# Changing an antibody Fv against a colicin transporter

The target was a colicin transporter, possibly a single domain of it.

Target sequence: MFLWISGFLKGDVEDDSLKYELTVRPQFEALVMGCLGWKSLDESADGEWLLTDEQVQQIAIALNERLPTELDLFIGVRE

Starting Fv, with VH and VL each numbered sequentially: VH: QVQLQQPGAELVKPGASVKLSCKASGYTFTNGLMHWVKQRPGHGLEWIGEILPLLDLTNYNEKIQKKATLTADKSSSTAFMQLSSLTSEDSAVYYCARMVDTDVMEVWGAGTTVTVSS VL: DILLTQSPAILSVSPGERVSFSCRASQSVYKYLHWYQQRTNGSPRLLIKYANELQSGIPSRFSGSGSGTDFTLSINSVESEDIANYYCQQNYALPVTFGSGTKLEIK

Structure prediction before any mutation:
């Protein structure tokens, strides 16, 4: 199991294709969960969760990564 | 230049605690991981743990006896490691190291030599 | 934990010779393998990051190669200032681990 970030166009648009994706490397898993207040991957296994602007900012710092703020960003667990 | 300042030496008695400091300058203290690494005489390098000062998040090496508590003071740009219940096995050089532009330990302190003796 | 095995423990070469250091990981760390130099009484110094990227300020005689589980650090013409211990380190997964090191000696 690993954390995965996905990005989609904002608003109610016909284009629902994936525009951005990032696999969270195992080294950063605990830090990103800390940003979300998650205690385990099992508690978060159901579905994709929309990240708030604050969560996006904190996760970008934790990952040392630029995240596209013009998109709706979701986080979920993958196999 | 990015610099990490550590005191050179600490002499402590068995069973006591010591709090090691690592003062950062030349960059934004809160925006990156600070790592701590142990090196016993004649031994290699052993990762103790990491702290992200912005969020006060810590991760420790779970494979060794938990001796360390990592904290940070954002106002003084200083990371701390408290070592407790010291034994002769804890006599070592302790480095702080941090990322700058990458997720790699790019900058290292000079290390603090901890000597545990009666 | 990801074990990093460095070989040999000691390399002894003449000045100007090419030398290579081996690091083998117990599982794939992809490119997340880094190389450090530590001179006697010194702190570790980053040489190579992400398997093959030369760190700023490091002489171009140093290079790195490999991916996955097998990695090599090379010095194409050894100088006396290169006498040191060399460590590989992975940060693909926690805990961060280091190899046991290879000591470089100059004949």
């Amino acid at each position: 199991m690993f954390l995965w970030i996905s990005g989609f166009l904002k608003g109610d648009v016909e284009d629902d294709s994936l525009k951005y994706e990032l696999t969270v490397r195992p080294q950063f898993e605990a830090l990103v969960m800390g940003c979300l207040g998650w205690k385990s991957l099992d508690e978060s296994a159901d579905g994709e969760w929309l990240l708030t602007d604050e969560q996006v900012q904190q996760i970008a710092i934790a990952l040392n990564e630029r995240l596209p703020t013009e998109l709706d960003l979701f986080i979920g667990v993958r196999e | 230049q990015v610099q990490l300042q550590q005191p050179g030496a600490e002499l402590v008695k068995p069973g006591a605690s010591v709090k090691l400091s690592c003062k950062a300058s030349g960059y934004t203290f809160t925006n990156g991981l600070m790592h701590w690494v142990k090196q016993r005489p004649g031994h290699g390098l052993e990762w103790i743990g990491e702290i992200l000062p912005l969020l006060d998040l810590t991760n420790y090496n779970e494979k060794i006896q938990k001796k360390a508590t990592l904290t940070a003071d954002k106002s003084s740009s200083t990371a701390f490691m408290q070592l407790s219940s010291l034994t002769s096995e804890d006599s070592a050089v302790y480095y702080c190291a941090r990322m700058v532009d990458t997720d790699v330990m790019e900058v290292w302190g000079a290390g603090t030599t901890v000597t545990v003796s009666s | 934990d990801i074990l990093l095995t460095q070989s040999p423990a000691i390399l002894s070469v003449s000045p100007g010779e090419r030398v290579s250091f081996s690091c083998r990981a117990s599982q794939s760390v992809y490119k997340y393998l880094h190389w450090y130099q530590q001179r006697t009484n010194g702190s570790p110094r980053l040489l190579i990051k992400y398997a093959n990227e030369l760190q700023s300020g490091i002489p171009s005689r140093f290079s790195g190669s490999g991916s996955g589980t097998d990695f090599t650090l090379s010095i194409n013409s050894v100088e006396s200032e290169d006498i040191a211990n060399y460590y590989c380190q992975q940060n693909y997964a926690l805990p961060v681990t280091f190899g046991s090191g290879t000591k470089l000696e100059i004949k």

All structures here were computed, and every verdict on binding is a prediction from a modeled interface, not a measurement.

## VH p.Leu54Phe / VL p.Leu94Phe

The starting Fv served as the first template. Its VH Leu54 rested against the target's Ile61, and VL Leu94 against the target's Gln27. With phenylalanine at both, the design was a poorer predicted binder. Both contacts survived, and the VL Phe94 backbone added a hydrogen bond to Gln27, so the contacts left the setback unexplained.

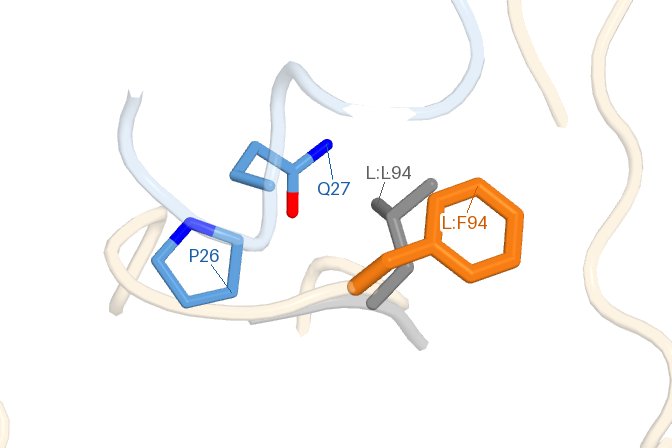
VL p.Leu94Phe beside target Pro26 and Gln27, with the old side chain gray, the new one orange and target residues blue. These views use one predicted model apiece and draw its polar contacts as dashes; the text goes by what most predictions agree on, which may be fewer bonds.

## VL p.Tyr92Ala / p.Ala93Ile

VL Tyr92 lay across target Arg25 and Pro26 and made a backbone-to-backbone hydrogen bond with Gln27, while VL Ala93 only grazed Pro26 and Gln27. Changing them to alanine and isoleucine gave a far poorer predicted binder. The Fv could not be placed reliably on the target. Losing the ring was a plausible cause, though the branched neighbor may have contributed.

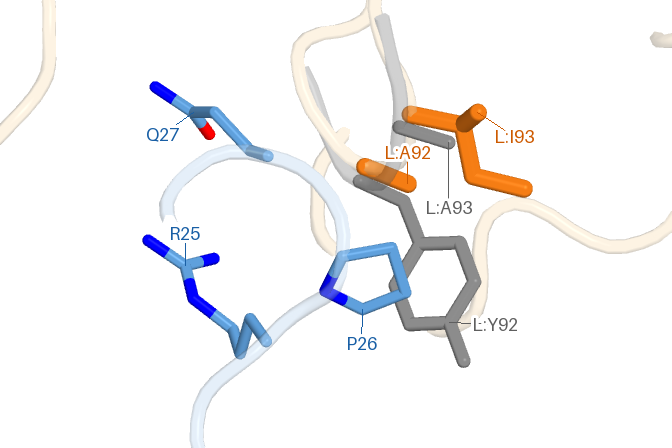
VL p.Tyr92Ala / p.Ala93Ile with target Arg25, Pro26 and Gln27.

## VH p.Asn31Arg / p.Asp103Tyr

VH Asn31 brushed target Ile61, and VH Asp103 formed a salt bridge with Arg25 and touched Phe28. Arginine and tyrosine here made a poorer predicted binder. VH Arg31 reached Ile61, and VH Tyr103 met Phe28 and hydrogen-bonded to the target backbone from Ala62 to Asn64. But Arg25 lost both its salt bridge and its packing against VL Tyr92, which perhaps outweighed the gains.

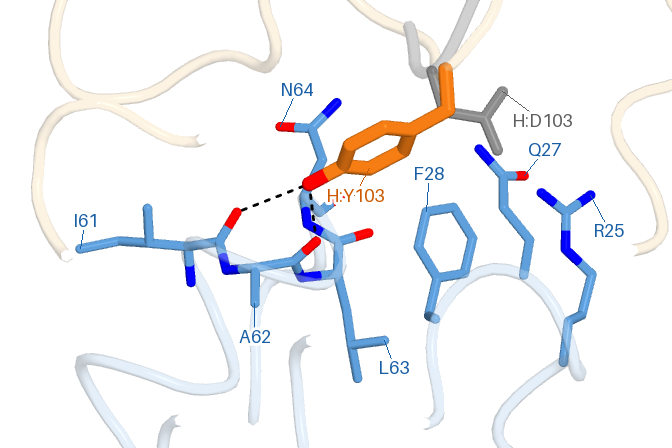
VH p.Asp103Tyr amid target Arg25, Gln27, Phe28 and Ile61 through Asn64.

## VH p.Asp103Pro / VL p.Asn91Asp / VL p.Tyr92Trp

Three residues contacting target Arg25 changed together: VH Asp103, its salt-bridge partner; VL Asn91, which offered it a backbone hydrogen bond; and VL Tyr92, which lay against it. This design was a better predicted binder and became the template. VH Pro103 nestled against Phe28 and Asn64, VL Asp91 touched Gln27, and VL Trp92 kept the tyrosine's contacts. The salt bridge from VH was thus dispensable in this combination. A broader ring and a rigid proline may have fitted more snugly, but no change was tested alone.

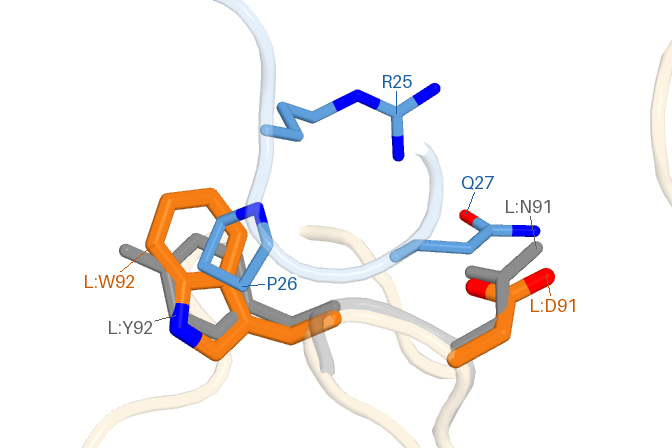
VL p.Asn91Asp / p.Tyr92Trp with target Arg25, Pro26 and Gln27.

## VH p.Leu57Thr / VL p.Leu94Ser

VH Leu57 covered Leu31 and Gly34 on a target helix, and VL Leu94 adjoined Gln27. Small hydroxyl-bearing replacements yielded a much poorer predicted binder. VH Thr57 kept Leu31 but no longer reached Gly34. New hydrogen bonds to Gln27, from VH Glu50 and the VL Ser94 backbone, apparently could not repay the lost hydrophobic surface.

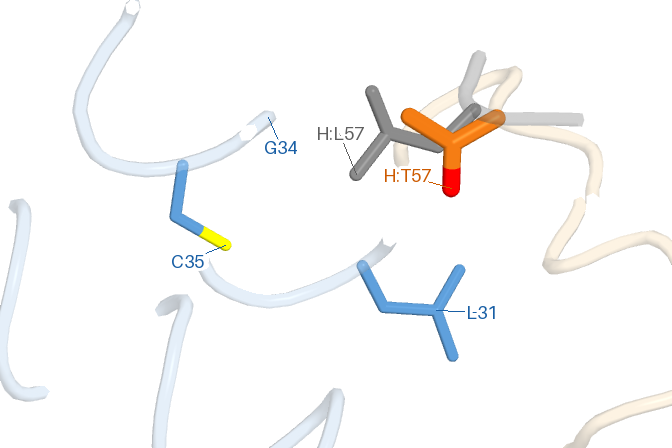
VH p.Leu57Thr near target Leu31, Gly34 and Cys35.

## VH p.Thr28Asp / p.Met99Pro

VH Thr28 had no lasting contact with the target, whereas VH Met99 leaned on Asn64. Aspartate and proline produced a better predicted binder, which took over as template. VH Asp28 stayed clear of the target, and VH Pro99 hardly reached Asn64. Instead, the backbone hydrogen bond to Asn64 passed from VH Asp101 to VH Thr102. VH Leu54 gained Gln58 and VH Leu55 gained Cys35, while VH Leu57 left Leu31. Proline may have reshaped CDR-H3, although an indirect contribution from aspartate remained possible.

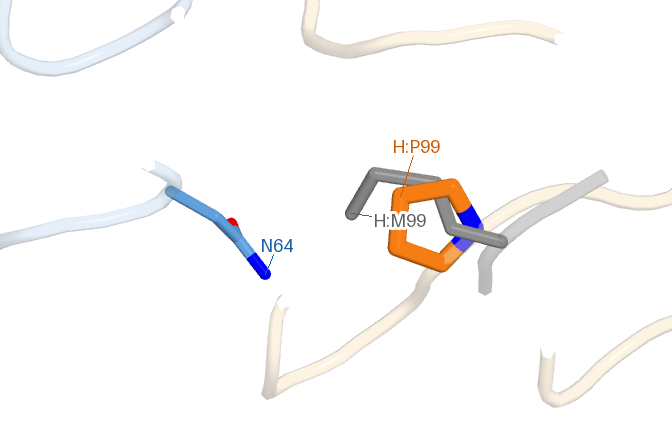
VH p.Met99Pro near target Asn64.

## VH p.Leu54Arg / p.Pro99Glu

VH Leu54 now sat against target Gln58 and Ile61, with VH Pro99 at the fringe of Asn64. Putting charges at both made a far poorer predicted binder. No trustworthy complex emerged. Burying arginine against isoleucine could have been costly, as could freeing the loop from proline's constraint.

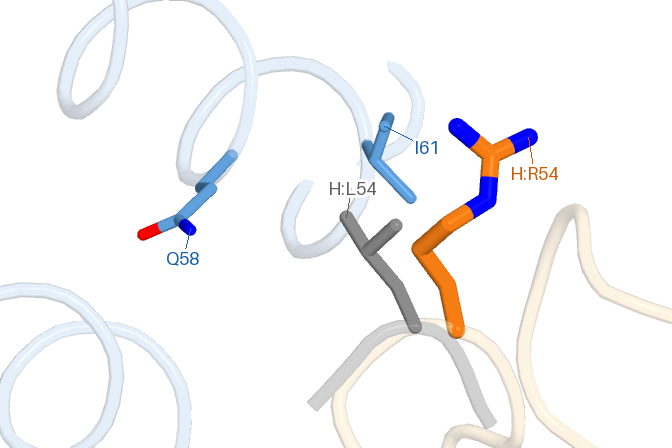
VH p.Leu54Arg with target Gln58 and Ile61.

## VH p.Glu50Val / VL p.Asp91Asn / VL p.Ala93Leu

VH Glu50 skimmed target Leu31, VL Asp91 touched Gln27, and VL Ala93 skirted Pro26 and Gln27. With valine, asparagine and leucine, the design came out a poorer predicted binder. VH Val50 made no stable contact, the VL Asn91 backbone hydrogen-bonded to Gln27, and VL Leu93 met Pro26. Meanwhile, VH Leu52 lost Ala62 and VH Leu54 lost Ile61, suggesting a looser hold on that helix.

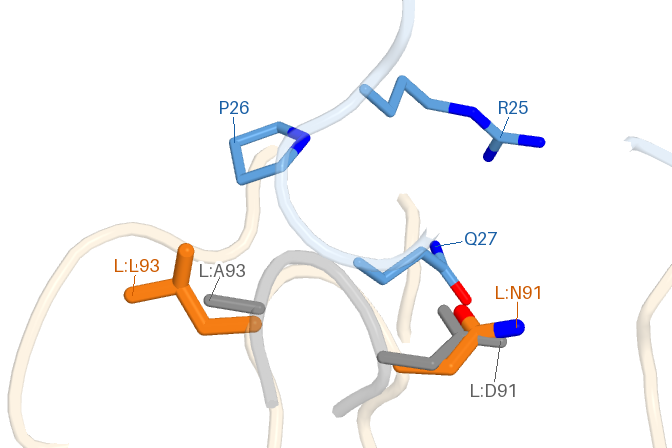
VL p.Asp91Asn / p.Ala93Leu with target Arg25, Pro26 and Gln27.

## VH p.Val100Thr / VL p.Val96Leu

VH Val100 scarcely met target Asn64, and VL Val96 had no consistent partner. Threonine and leucine gave a better predicted binder, and both were carried into the template. VH Thr100 hydrogen-bonded to Asn64 through its backbone, while the longer VL Leu96 reached Gln27. Either contact could have helped, and neither apparently displaced an existing one.

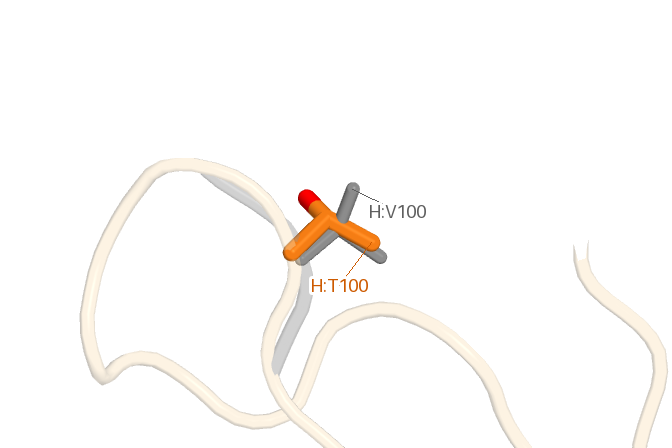
A close-up of VH p.Val100Thr, with no target residue near enough to be drawn.

## VH p.Asn31Thr / p.Leu57Gly

VH Asn31 still brushed target Ile61, and VH Leu57 covered Gly34. The threonine and glycine version was a much poorer predicted binder. VH Thr31 settled against Ile61, but VH Gly57 left Gly34 and only grazed Leu31. VH Leu54 lost Gln58 and VH Leu55 lost Cys35, hinting that the missing leucine had supported its neighbors.

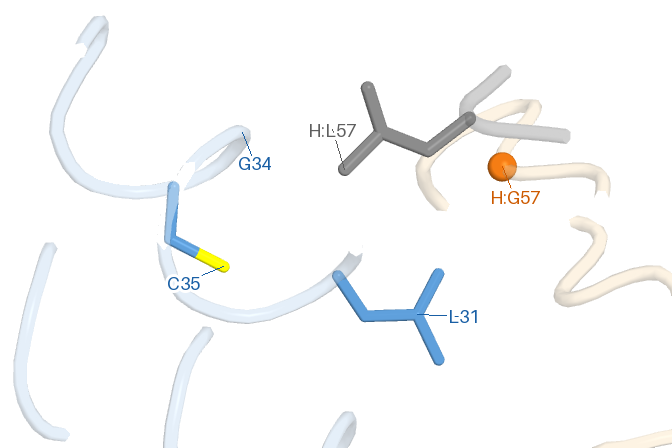
VH p.Leu57Gly near target Leu31, Gly34 and Cys35.

## VH p.Leu52Val / p.Leu57Ser

VH Leu52 contacted target Ala62, and VH Leu57 contacted Gly34. Shortening both led to a far poorer predicted binder. VH Val52 shifted to Leu31, which VH Ser57 hardly touched, and VH Leu33, Leu54 and Leu55 each lost a partner. Target glycine leaves the helix surface exposed, and leucine probably reached it as smaller residues could not, though VH position 57 never changed alone.

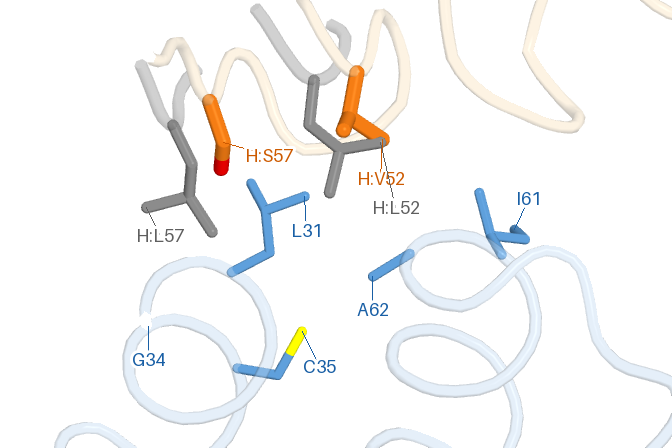
VH p.Leu52Val / p.Leu57Ser with target Leu31, Gly34, Cys35, Ile61 and Ala62.

## VH p.Asp101Tyr / VL p.Tyr32Arg

VH Asp101 lay at the edge of target Asn64. VL Tyr32 rested on Arg25, which in this template also formed a salt bridge with VL Asp91. Tyrosine and arginine made this a much poorer predicted binder. VH Tyr101 remained peripheral, but VL Arg32 brought positive charge beside Arg25, and the salt bridge vanished. Repulsion was the likeliest explanation.

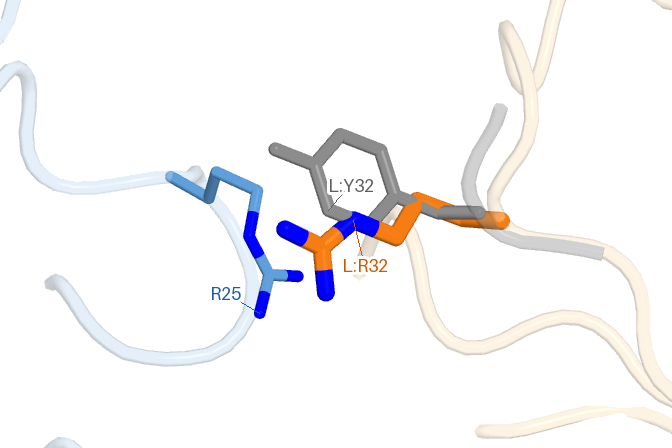
VL p.Tyr32Arg beside target Arg25.

## VH p.Leu33Phe / VL p.Asp91Glu

VH Leu33 met target Leu31. VL Asp91 held Arg25 by a salt bridge and a backbone hydrogen bond, and also touched Gln27. Enlarging both resulted in a far poorer predicted binder. With no dependable binding arrangement to inspect, crowding at either site was only a guess.

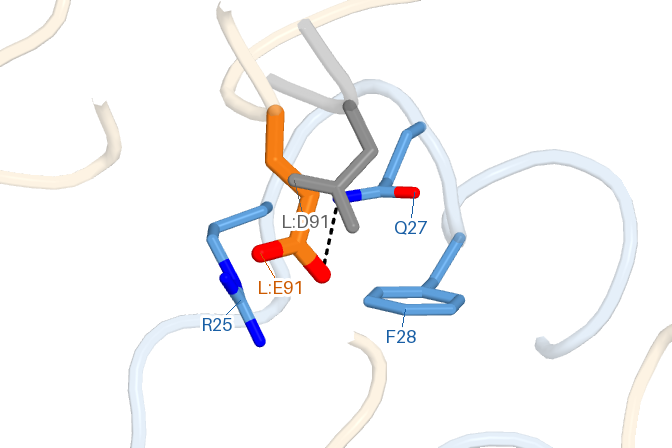
VL p.Asp91Glu with target Arg25, Gln27 and Phe28.

## VH p.Leu55Lys / VL p.Tyr32Gln / VL p.Asp91Glu

VH Leu55 spanned target Cys35 and Gln58, while VL Tyr32 and VL Asp91 engaged Arg25. A poorer predicted binder came from this trio. VH Lys55 kept both contacts, and VL Gln32 hydrogen-bonded to Arg25. VL Glu91 retained the salt bridge but lost the backbone hydrogen bond, perhaps because of its extra length. Since glutamate allowed a modeled complex here, suspicion in the previous design leaned toward VH Phe33.

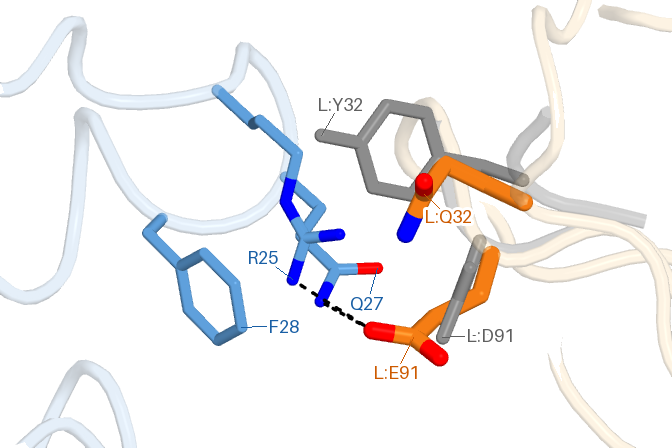
VL p.Tyr32Gln / p.Asp91Glu with target Arg25, Gln27 and Phe28.

## VH p.Asn31Asp / p.Asp101Glu

VH Asn31 and VH Asp101 made only glancing contact with target Ile61 and Asn64, respectively. With aspartate and glutamate, the design was a comparable predicted binder, and the template stayed. VH Asp31 remained marginal, while the VH Glu101 backbone hydrogen-bonded to Asn64. These rim positions seemed tolerant of conservative changes.

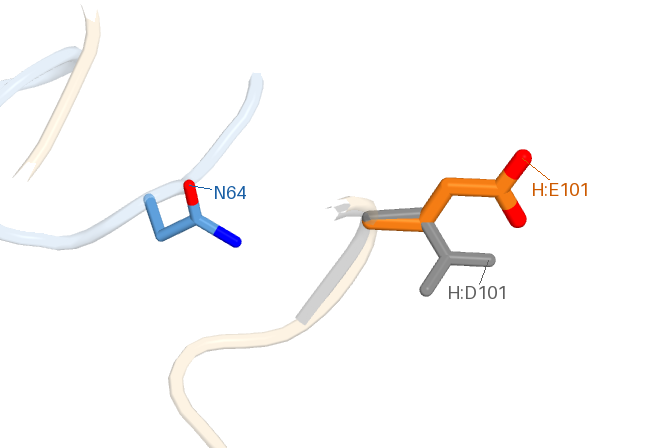
VH p.Asp101Glu near target Asn64.

## VH p.Leu52Tyr / VH p.Pro103Glu / VL p.Leu94Ile

VH Leu52 touched target Ala62, VH Pro103 touched Phe28 and Asn64, and VL Leu94 touched Gln27. Changing all three left a poorer predicted binder. VH Tyr52 added Ile61 and a hydrogen bond to the Gln58 backbone, VH Glu103 formed a salt bridge with Arg25 but left Asn64, and VL Ile94 kept Gln27. VH Leu54, however, lost both Gln58 and Ile61, possibly displaced by the tyrosine.

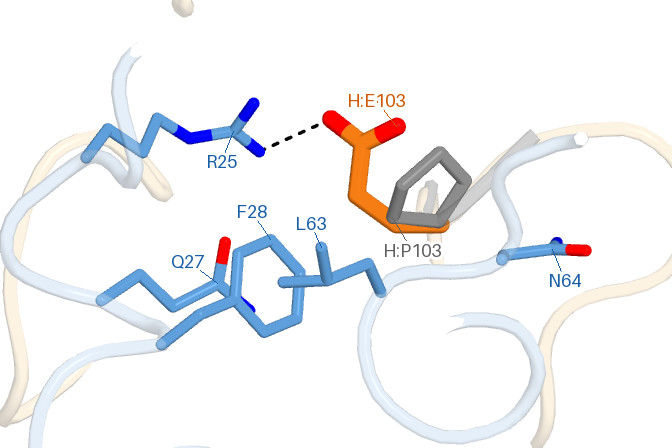
VH p.Pro103Glu with target Arg25, Gln27, Phe28, Leu63 and Asn64.

## The best design and what the target wants

The last template was the best design, a far better predicted binder than the start, with a confidently modeled interface. It carried VH p.Thr28Asp / p.Met99Pro / p.Val100Thr / p.Asp103Pro and VL p.Asn91Asp / p.Tyr92Trp / p.Val96Leu.

Final sequence: VH: QVQLQQPGAELVKPGASVKLSCKASGYDFTNGLMHWVKQRPGHGLEWIGEILPLLDLTNYNEKIQKKATLTADKSSSTAFMQLSSLTSEDSAVYYCARPTDTPVMEVWGAGTTVTVSS VL: DILLTQSPAILSVSPGERVSFSCRASQSVYKYLHWYQQRTNGSPRLLIKYANELQSGIPSRFSGSGSGTDFTLSINSVESEDIANYYCQQDWALPLTFGSGTKLEIK

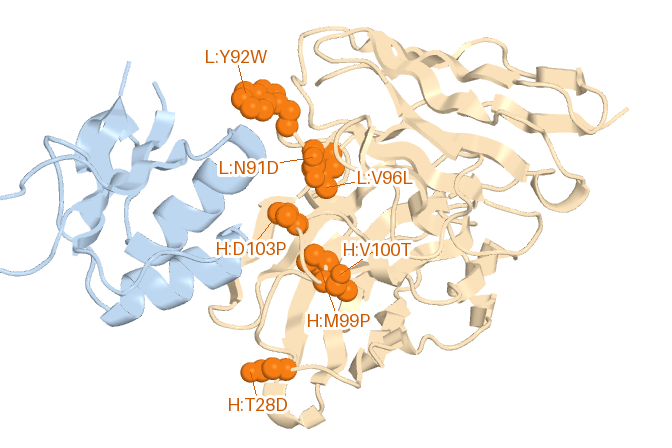
The whole final complex, with the target pale blue, the binder pale orange and side chains that differ from the start as orange spheres.

The changes always came in groups, so preferences at single positions remained inferences. Against the target's helices, the predictions favored leucines at VH 33, 52, 54, 55 and 57, covering Leu31, Gly34, Cys35, Gln58, Ile61 and Ala62. Around target Arg25 to Gln27, they favored aromatic rings at VL 32 and 92, a short acid at VL 91, and leucines at VL 94 and 96. In CDR-H3, they favored prolines at VH 99 and 103, the latter against Phe28, with the backbones of VH Thr100 and Thr102 bonding to Asn64.

The predictions argued against shrinking VH Leu57, removing the ring at VL 92, bringing positive charge near Arg25, and adding bulk or charge to the VH leucine patch. Extra hydrogen bonds or salt bridges seemed a poor trade when established packing was lost.